Mutating a minibinder against the C2 domain of a mouse phosphatidylinositol 3-kinase

The target is the C2 PI3K-type domain of mouse phosphatidylinositol 3-kinase C2 domain-containing subunit gamma.

Target sequence: LQSHLSFTVCSLHNVPETWAHSYKAFSFSCWLTYAGKKLCQVKSCRPLPVTKSFSLLVNWNEIINFPLEIKSLPRESMLVIKLFGIDSATHSTNLLAWTCLPLFPRQESVLGSRLFSVTLQSEPPIEMIAPGVWDGSQPSPLTLQIDFP

Starting binder sequence: NNERIVHSDEEKRNAVEVFRSLRRLLRKIQARGSDSEEDLAEIRYLKKMLRRYRQFFRREGIPVSAEEMKEDN

Every structure and every effect on binding described here comes from a computer prediction, not a measurement.

The first mutant puts glutamate in place of Asn14 and glutamine in place of Tyr53 in the binder, and the predicted effect on binding is unfavorable. Binder Asn14, on the first helix, lies against target Thr51 and Ser53 and hydrogen-bonds to the backbone of target Lys52. Glutamate bonds to Thr51 instead, and the binder shifts. On the second helix, glutamine still meets target Phe54, though without an aromatic ring. Either mutation could be responsible, and the starting sequence remains the working design.

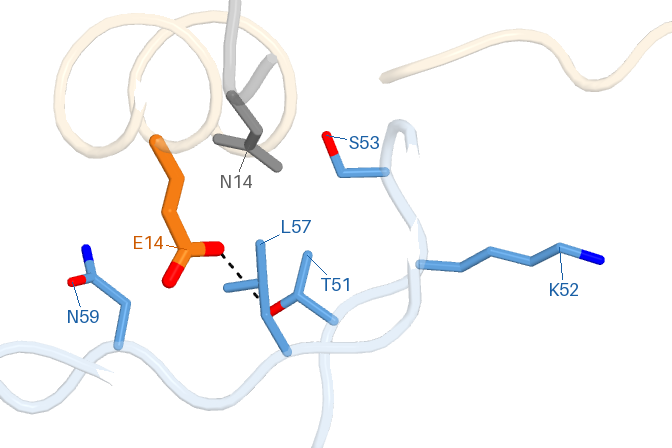
Glutamate (orange) in place of binder Asn14 (gray), with target residues including Thr51, Lys52, Ser53 and Asn59 in blue. Throughout, dashed lines are the polar contacts of just the one model drawn; the text counts only contacts that most of the models share.

With glycine in place of Val18 and valine in place of Phe56, the binder's predicted grip is far looser. Val18 rests against target Leu57, whereas glycine holds no lasting contact. Valine at 56 still reaches target Phe54, but the binder sits differently. Both mutations remove hydrophobic surface, and glycine also tends to destabilize helices, so there are several plausible causes. Neither is kept.

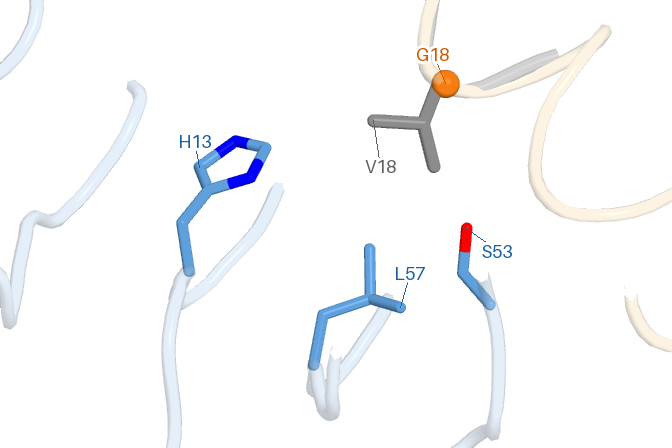
Glycine in place of binder Val18, near target His13, Ser53 and Leu57.

For asparagine in place of binder Glu42, the computed call is better. This second-helix glutamate forms a salt bridge with target Arg114 and a hydrogen bond to the backbone of target Leu115. Asparagine gives up Arg114 but stays against Leu115 and keeps the backbone bond. The salt bridge appears dispensable, perhaps because a neutral amide is easier than a charge to tuck beside a leucine. Asn42 enters the working design.

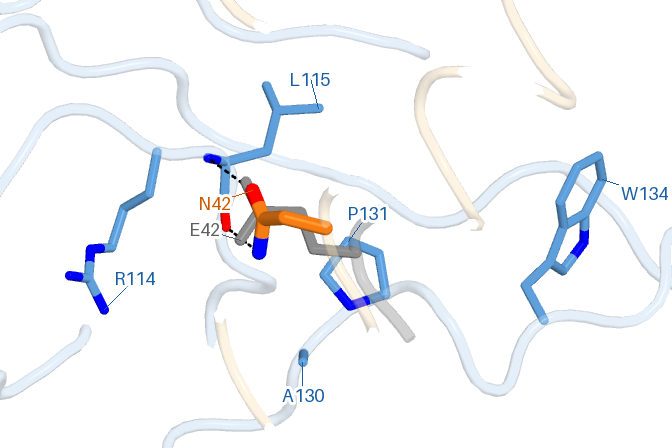
Asparagine in place of binder Glu42, near target Arg114, Leu115 and Trp134.

Threonine in place of Glu11, tyrosine in place of Asn14 and glutamine in place of Ser21 are predicted to make a much looser binder than the working design. Threonine loses Glu11's salt bridge to target Lys52, and tyrosine trades the bond to that lysine's backbone for one to the backbone of target Asn59. Glutamine keeps serine's bond to target Gln145 and adds target Ser11, Asn59 and Asn61 as partners. The binder moves, so these new bonds may reflect a poorer fit overall. All three mutations are dropped.

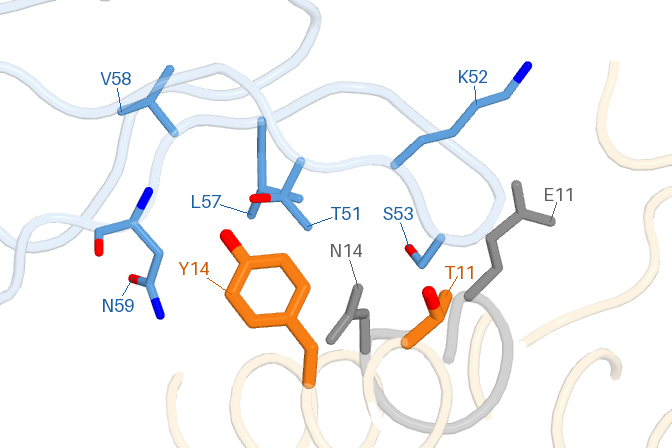
Tyrosine in place of binder Asn14 and threonine in place of Glu11, near target Thr51, Lys52, Leu57 and Asn59.

Leucine in place of binder Tyr53 is probably unfavorable, according to the prediction. Both side chains touch target Phe54, while elsewhere binder Asn42 loses its packing against target Leu115. Taken with the earlier glutamine, this hints that Phe54 prefers an aromatic neighbor here, though the evidence is thin. Tyr53 stays.

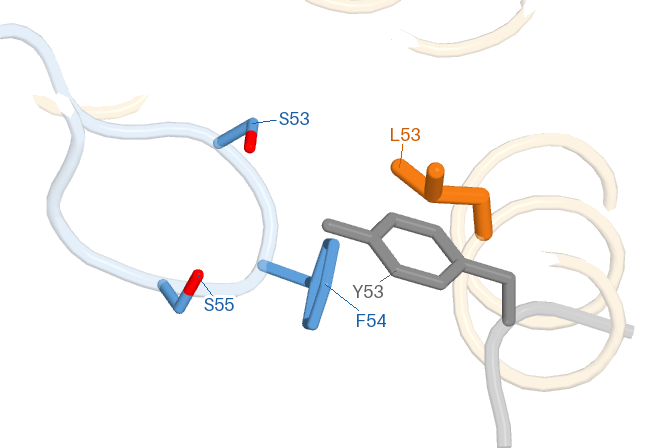
Leucine in place of binder Tyr53, near target Ser53, Phe54 and Ser55.

With tyrosine in place of His7 and lysine in place of Arg59, the binder's modelled grip is tighter. His7, in the loop before the first helix, has no stable partner, but tyrosine lies against target Lys52 and Ser53. Binder Asn14 also gains a hydrogen bond to target Thr51, while binder Val18 leaves target Leu57. Neither residue at binder position 59 steadily touches the target, so tyrosine is the likelier contributor, although it is not tested alone. Both mutations are carried forward.

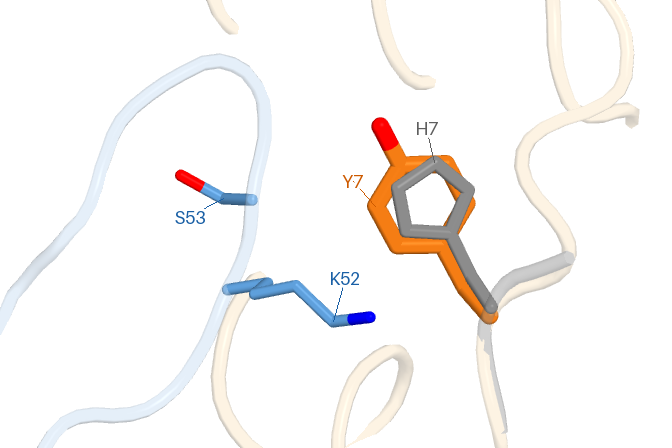
Tyrosine in place of binder His7, near target Lys52 and Ser53, with the earlier binder overlaid on the new pose.

For histidine in place of binder Val18 and serine in place of Arg32, the computed call is no real difference. Valine now touches target Asn59, whereas histidine meets target Leu57 and hydrogen-bonds to target Ser11 and His13. Serine loses arginine's bond to the backbone of target Ser113, but also removes a positive charge near target Arg114. Gains and losses may cancel, and the working design is unchanged.

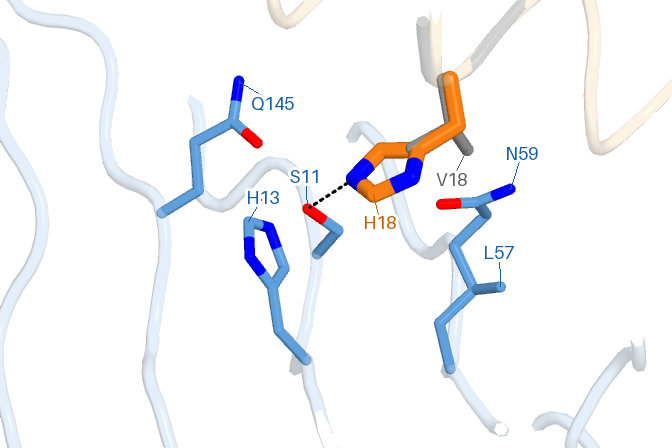
Histidine in place of binder Val18, near target Ser11, His13, Leu57 and Asn59.

Lysine in place of Glu11 is expected to make the binder neither tighter nor looser. Glutamate lies against target Lys52, while lysine only grazes it and target Thr51. That a charge reversal matters so little suggests this position's charge contributes little here. The mutation is not kept.

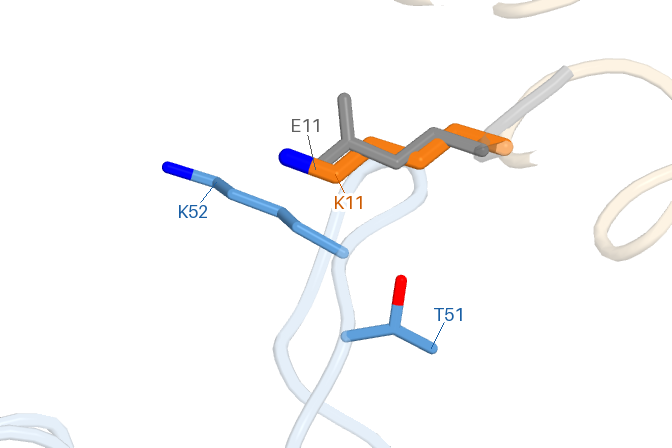
Lysine in place of binder Glu11, near target Thr51 and Lys52.

On the binder's second helix, glutamine in place of Lys48, phenylalanine in place of Met49 and lysine in place of Arg52 have essentially no predicted effect. Position 48 has no lasting partner either way, and position 52 stays against target Phe54. Phenylalanine keeps methionine's contact with target His13 and also reaches Phe54, yet the mutant gains nothing overall and is set aside.

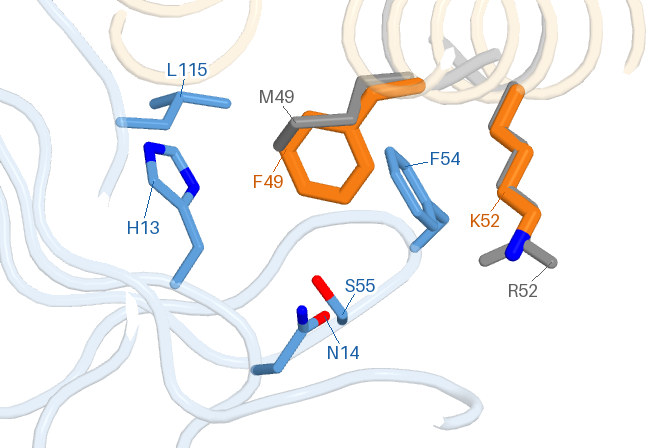
Phenylalanine in place of binder Met49 and lysine in place of Arg52, near target His13 and Phe54.

With aspartate in place of Glu11, serine in place of Ala15 and alanine in place of Leu46, the binder's predicted grip is slightly tighter. Aspartate keeps the contact with target Lys52, bonds to its backbone and reaches target Thr51. Serine hydrogen-bonds to target Ser53, which Ala15 only brushes. Ala46 gives up most of leucine's contact with target Leu115. Short polar side chains seem to suit the target loop around Lys52, but the credit cannot be divided. All three join the working design.

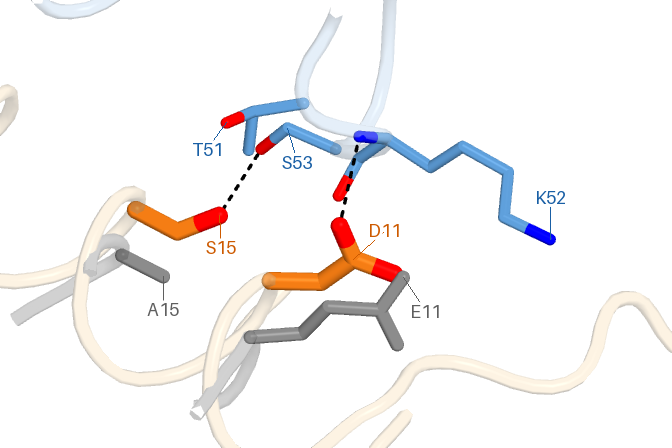
Aspartate in place of binder Glu11 and serine in place of Ala15, near target Thr51, Lys52 and Ser53.

For tryptophan in place of binder Tyr7 and glutamate in place of Ala41, the computed call is slightly worse. Tryptophan covers target Lys52 and Ser53, as tyrosine does. Ala41 sits against target Gly132, whereas glutamate reaches target Pro131 and Trp134, and binder Tyr45 loses its hold on Pro131 and Gly132. A charge may be awkward beside these nonpolar residues, though the bulkier ring at 7 could also matter. Neither is adopted.

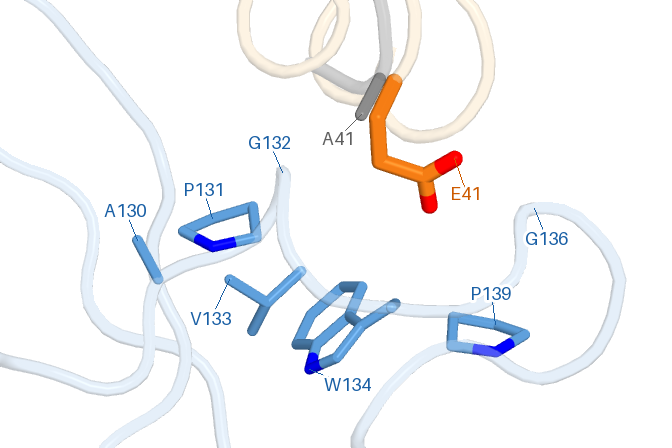
Glutamate in place of binder Ala41, near target Pro131, Gly132 and Trp134.

Glutamate in place of Tyr7, glutamine in place of Val18 and histidine in place of Leu25 are predicted to make a far looser binder. Glutamate loses tyrosine's contacts with target Lys52 and Ser53. Glutamine stays by target Leu57 but leaves Asn59 and bonds to target His13. Leu25 nestles among target Ser113, Arg114, Leu115 and Gln145; histidine bonds to Ser113 and Gln145 but loses the other two. The binder shifts, and the new hydrogen bonds apparently fail to repay the lost packing. The working design stands.

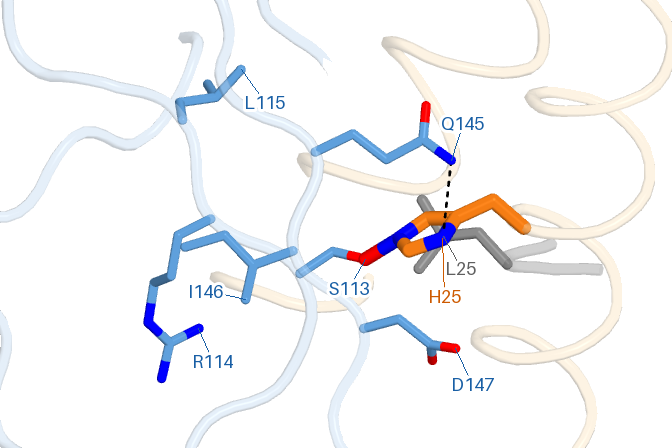
Histidine in place of binder Leu25, near target Ser113, Arg114, Leu115, Gln145 and Asp147.

Leucine in place of binder Ala46 and lysine in place of Arg52 leave predicted binding about the same. Alanine skims target Leu115, and the restored leucine merely skims target Ser117. Lysine, like arginine, lies against target Phe54. The result suggests that size at 46 matters little, and neither mutation is kept.

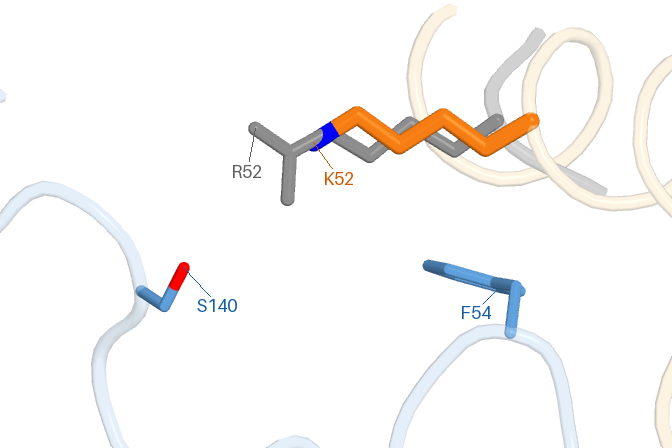
Lysine in place of binder Arg52, near target Phe54 and Ser140.

With isoleucine in place of Ala41, the binder's modelled grip is no tighter or looser than before. Alanine's contact with target Gly132 disappears, and isoleucine finds no steady replacement. On the first helix, binder Lys28 and Ile29 meet target Leu115 as binder Leu22 leaves it, a rearrangement that may compensate. Ala41 stays.

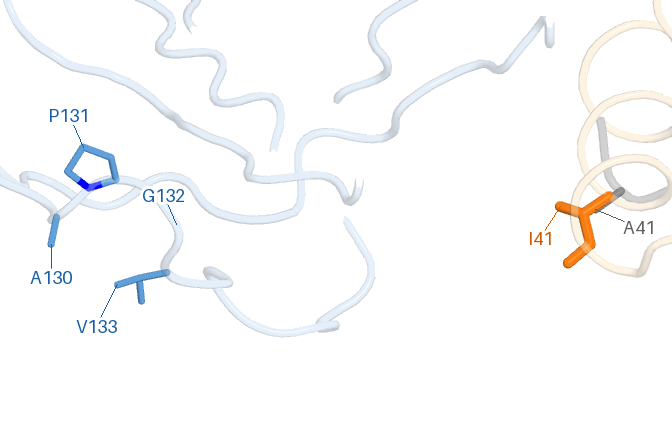
Isoleucine in place of binder Ala41, near target Ala130, Pro131, Gly132 and Val133.

For threonine in place of binder Tyr45, the computed call is about the same. Tyrosine hydrogen-bonds to the target's Asn14 and touches its Leu115, Pro131 and Gly132, while threonine retains only Leu115. The contacts do not explain why this loss costs so little. The working design keeps tyrosine.

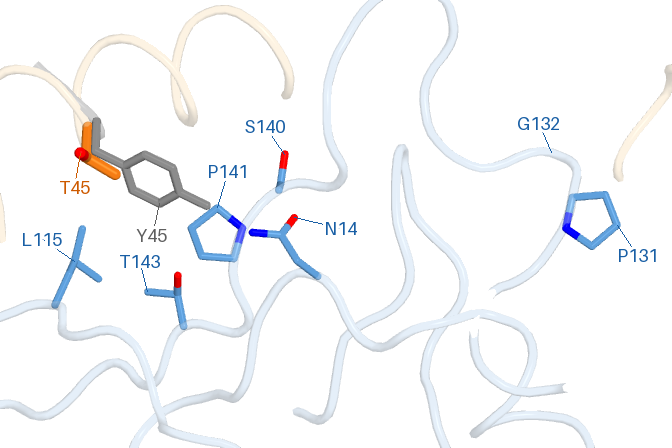
Threonine in place of binder Tyr45, near target Asn14, Leu115, Pro131 and Gly132.

Asparagine in place of Glu17 and tyrosine in place of Phe56 are expected to leave the binder neither tighter nor looser. Glutamate's hydrogen bond to target Asn59 dwindles to a light touch, while tyrosine preserves the ring's contacts with target Ser53 and Phe54. The bond seems dispensable and the added hydroxyl tolerated. Neither mutation is carried forward.

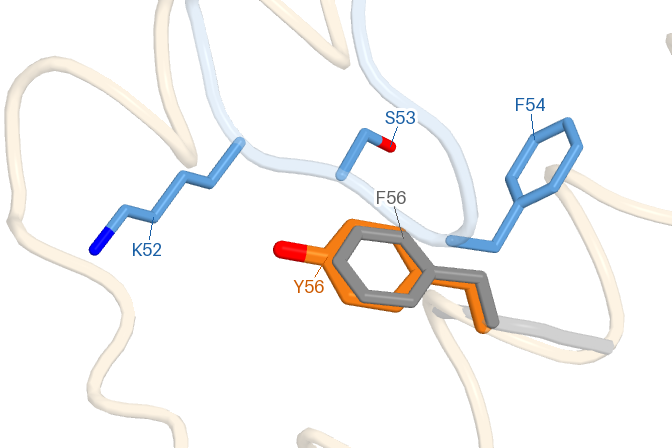
Tyrosine in place of binder Phe56, near target Lys52, Ser53 and Phe54.

The best design overall is the working design that carries Tyr7, Asp11, Ser15, Asn42, Ala46 and Lys59. Its predicted binding is far better than that of the starting sequence, and its interface is modelled with confidence.

Final binder sequence: NNERIVYSDEDKRNSVEVFRSLRRLLRKIQARGSDSEEDLANIRYAKKMLRRYRQFFRKEGIPVSAEEMKEDN

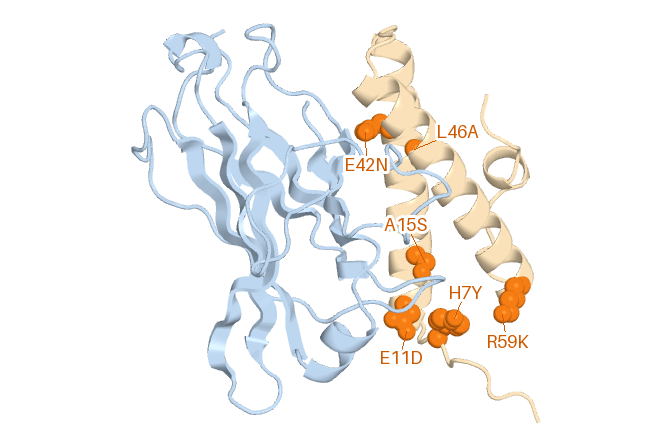
The whole final complex, with the target in pale blue, the binder in pale orange and the side chains that differ from the start as orange spheres.

Along the target loop from Thr51 to Ser53, the predictions favor a binder with tyrosine at 7 and short hydrogen-bonding side chains at 11, 14 and 15: aspartate, asparagine and serine. Beside target Phe54 they lean toward aromatic rings at binder positions 53 and 56. Around target Leu115 they favor leucine at 25 and asparagine at 42, the latter being the only gain traced to a single mutation. Binder Val18 covers target Leu57 and Asn59, with histidine apparently tolerated there. Binder Lys28 and Glu38 form salt bridges with target Asp147 and Arg114, respectively, though neither position is varied.

Binder positions 45, 46, 49 and 52 appear more forgiving. The predictions argue against glutamate at 7, glutamate or tyrosine at 14, glycine or glutamine at 18, histidine at 25 and loss of the rings at 53 and 56, although most of these warnings come from combined mutations. Above all, they favor preserving the binder's packing and placement over adding hydrogen bonds at their expense.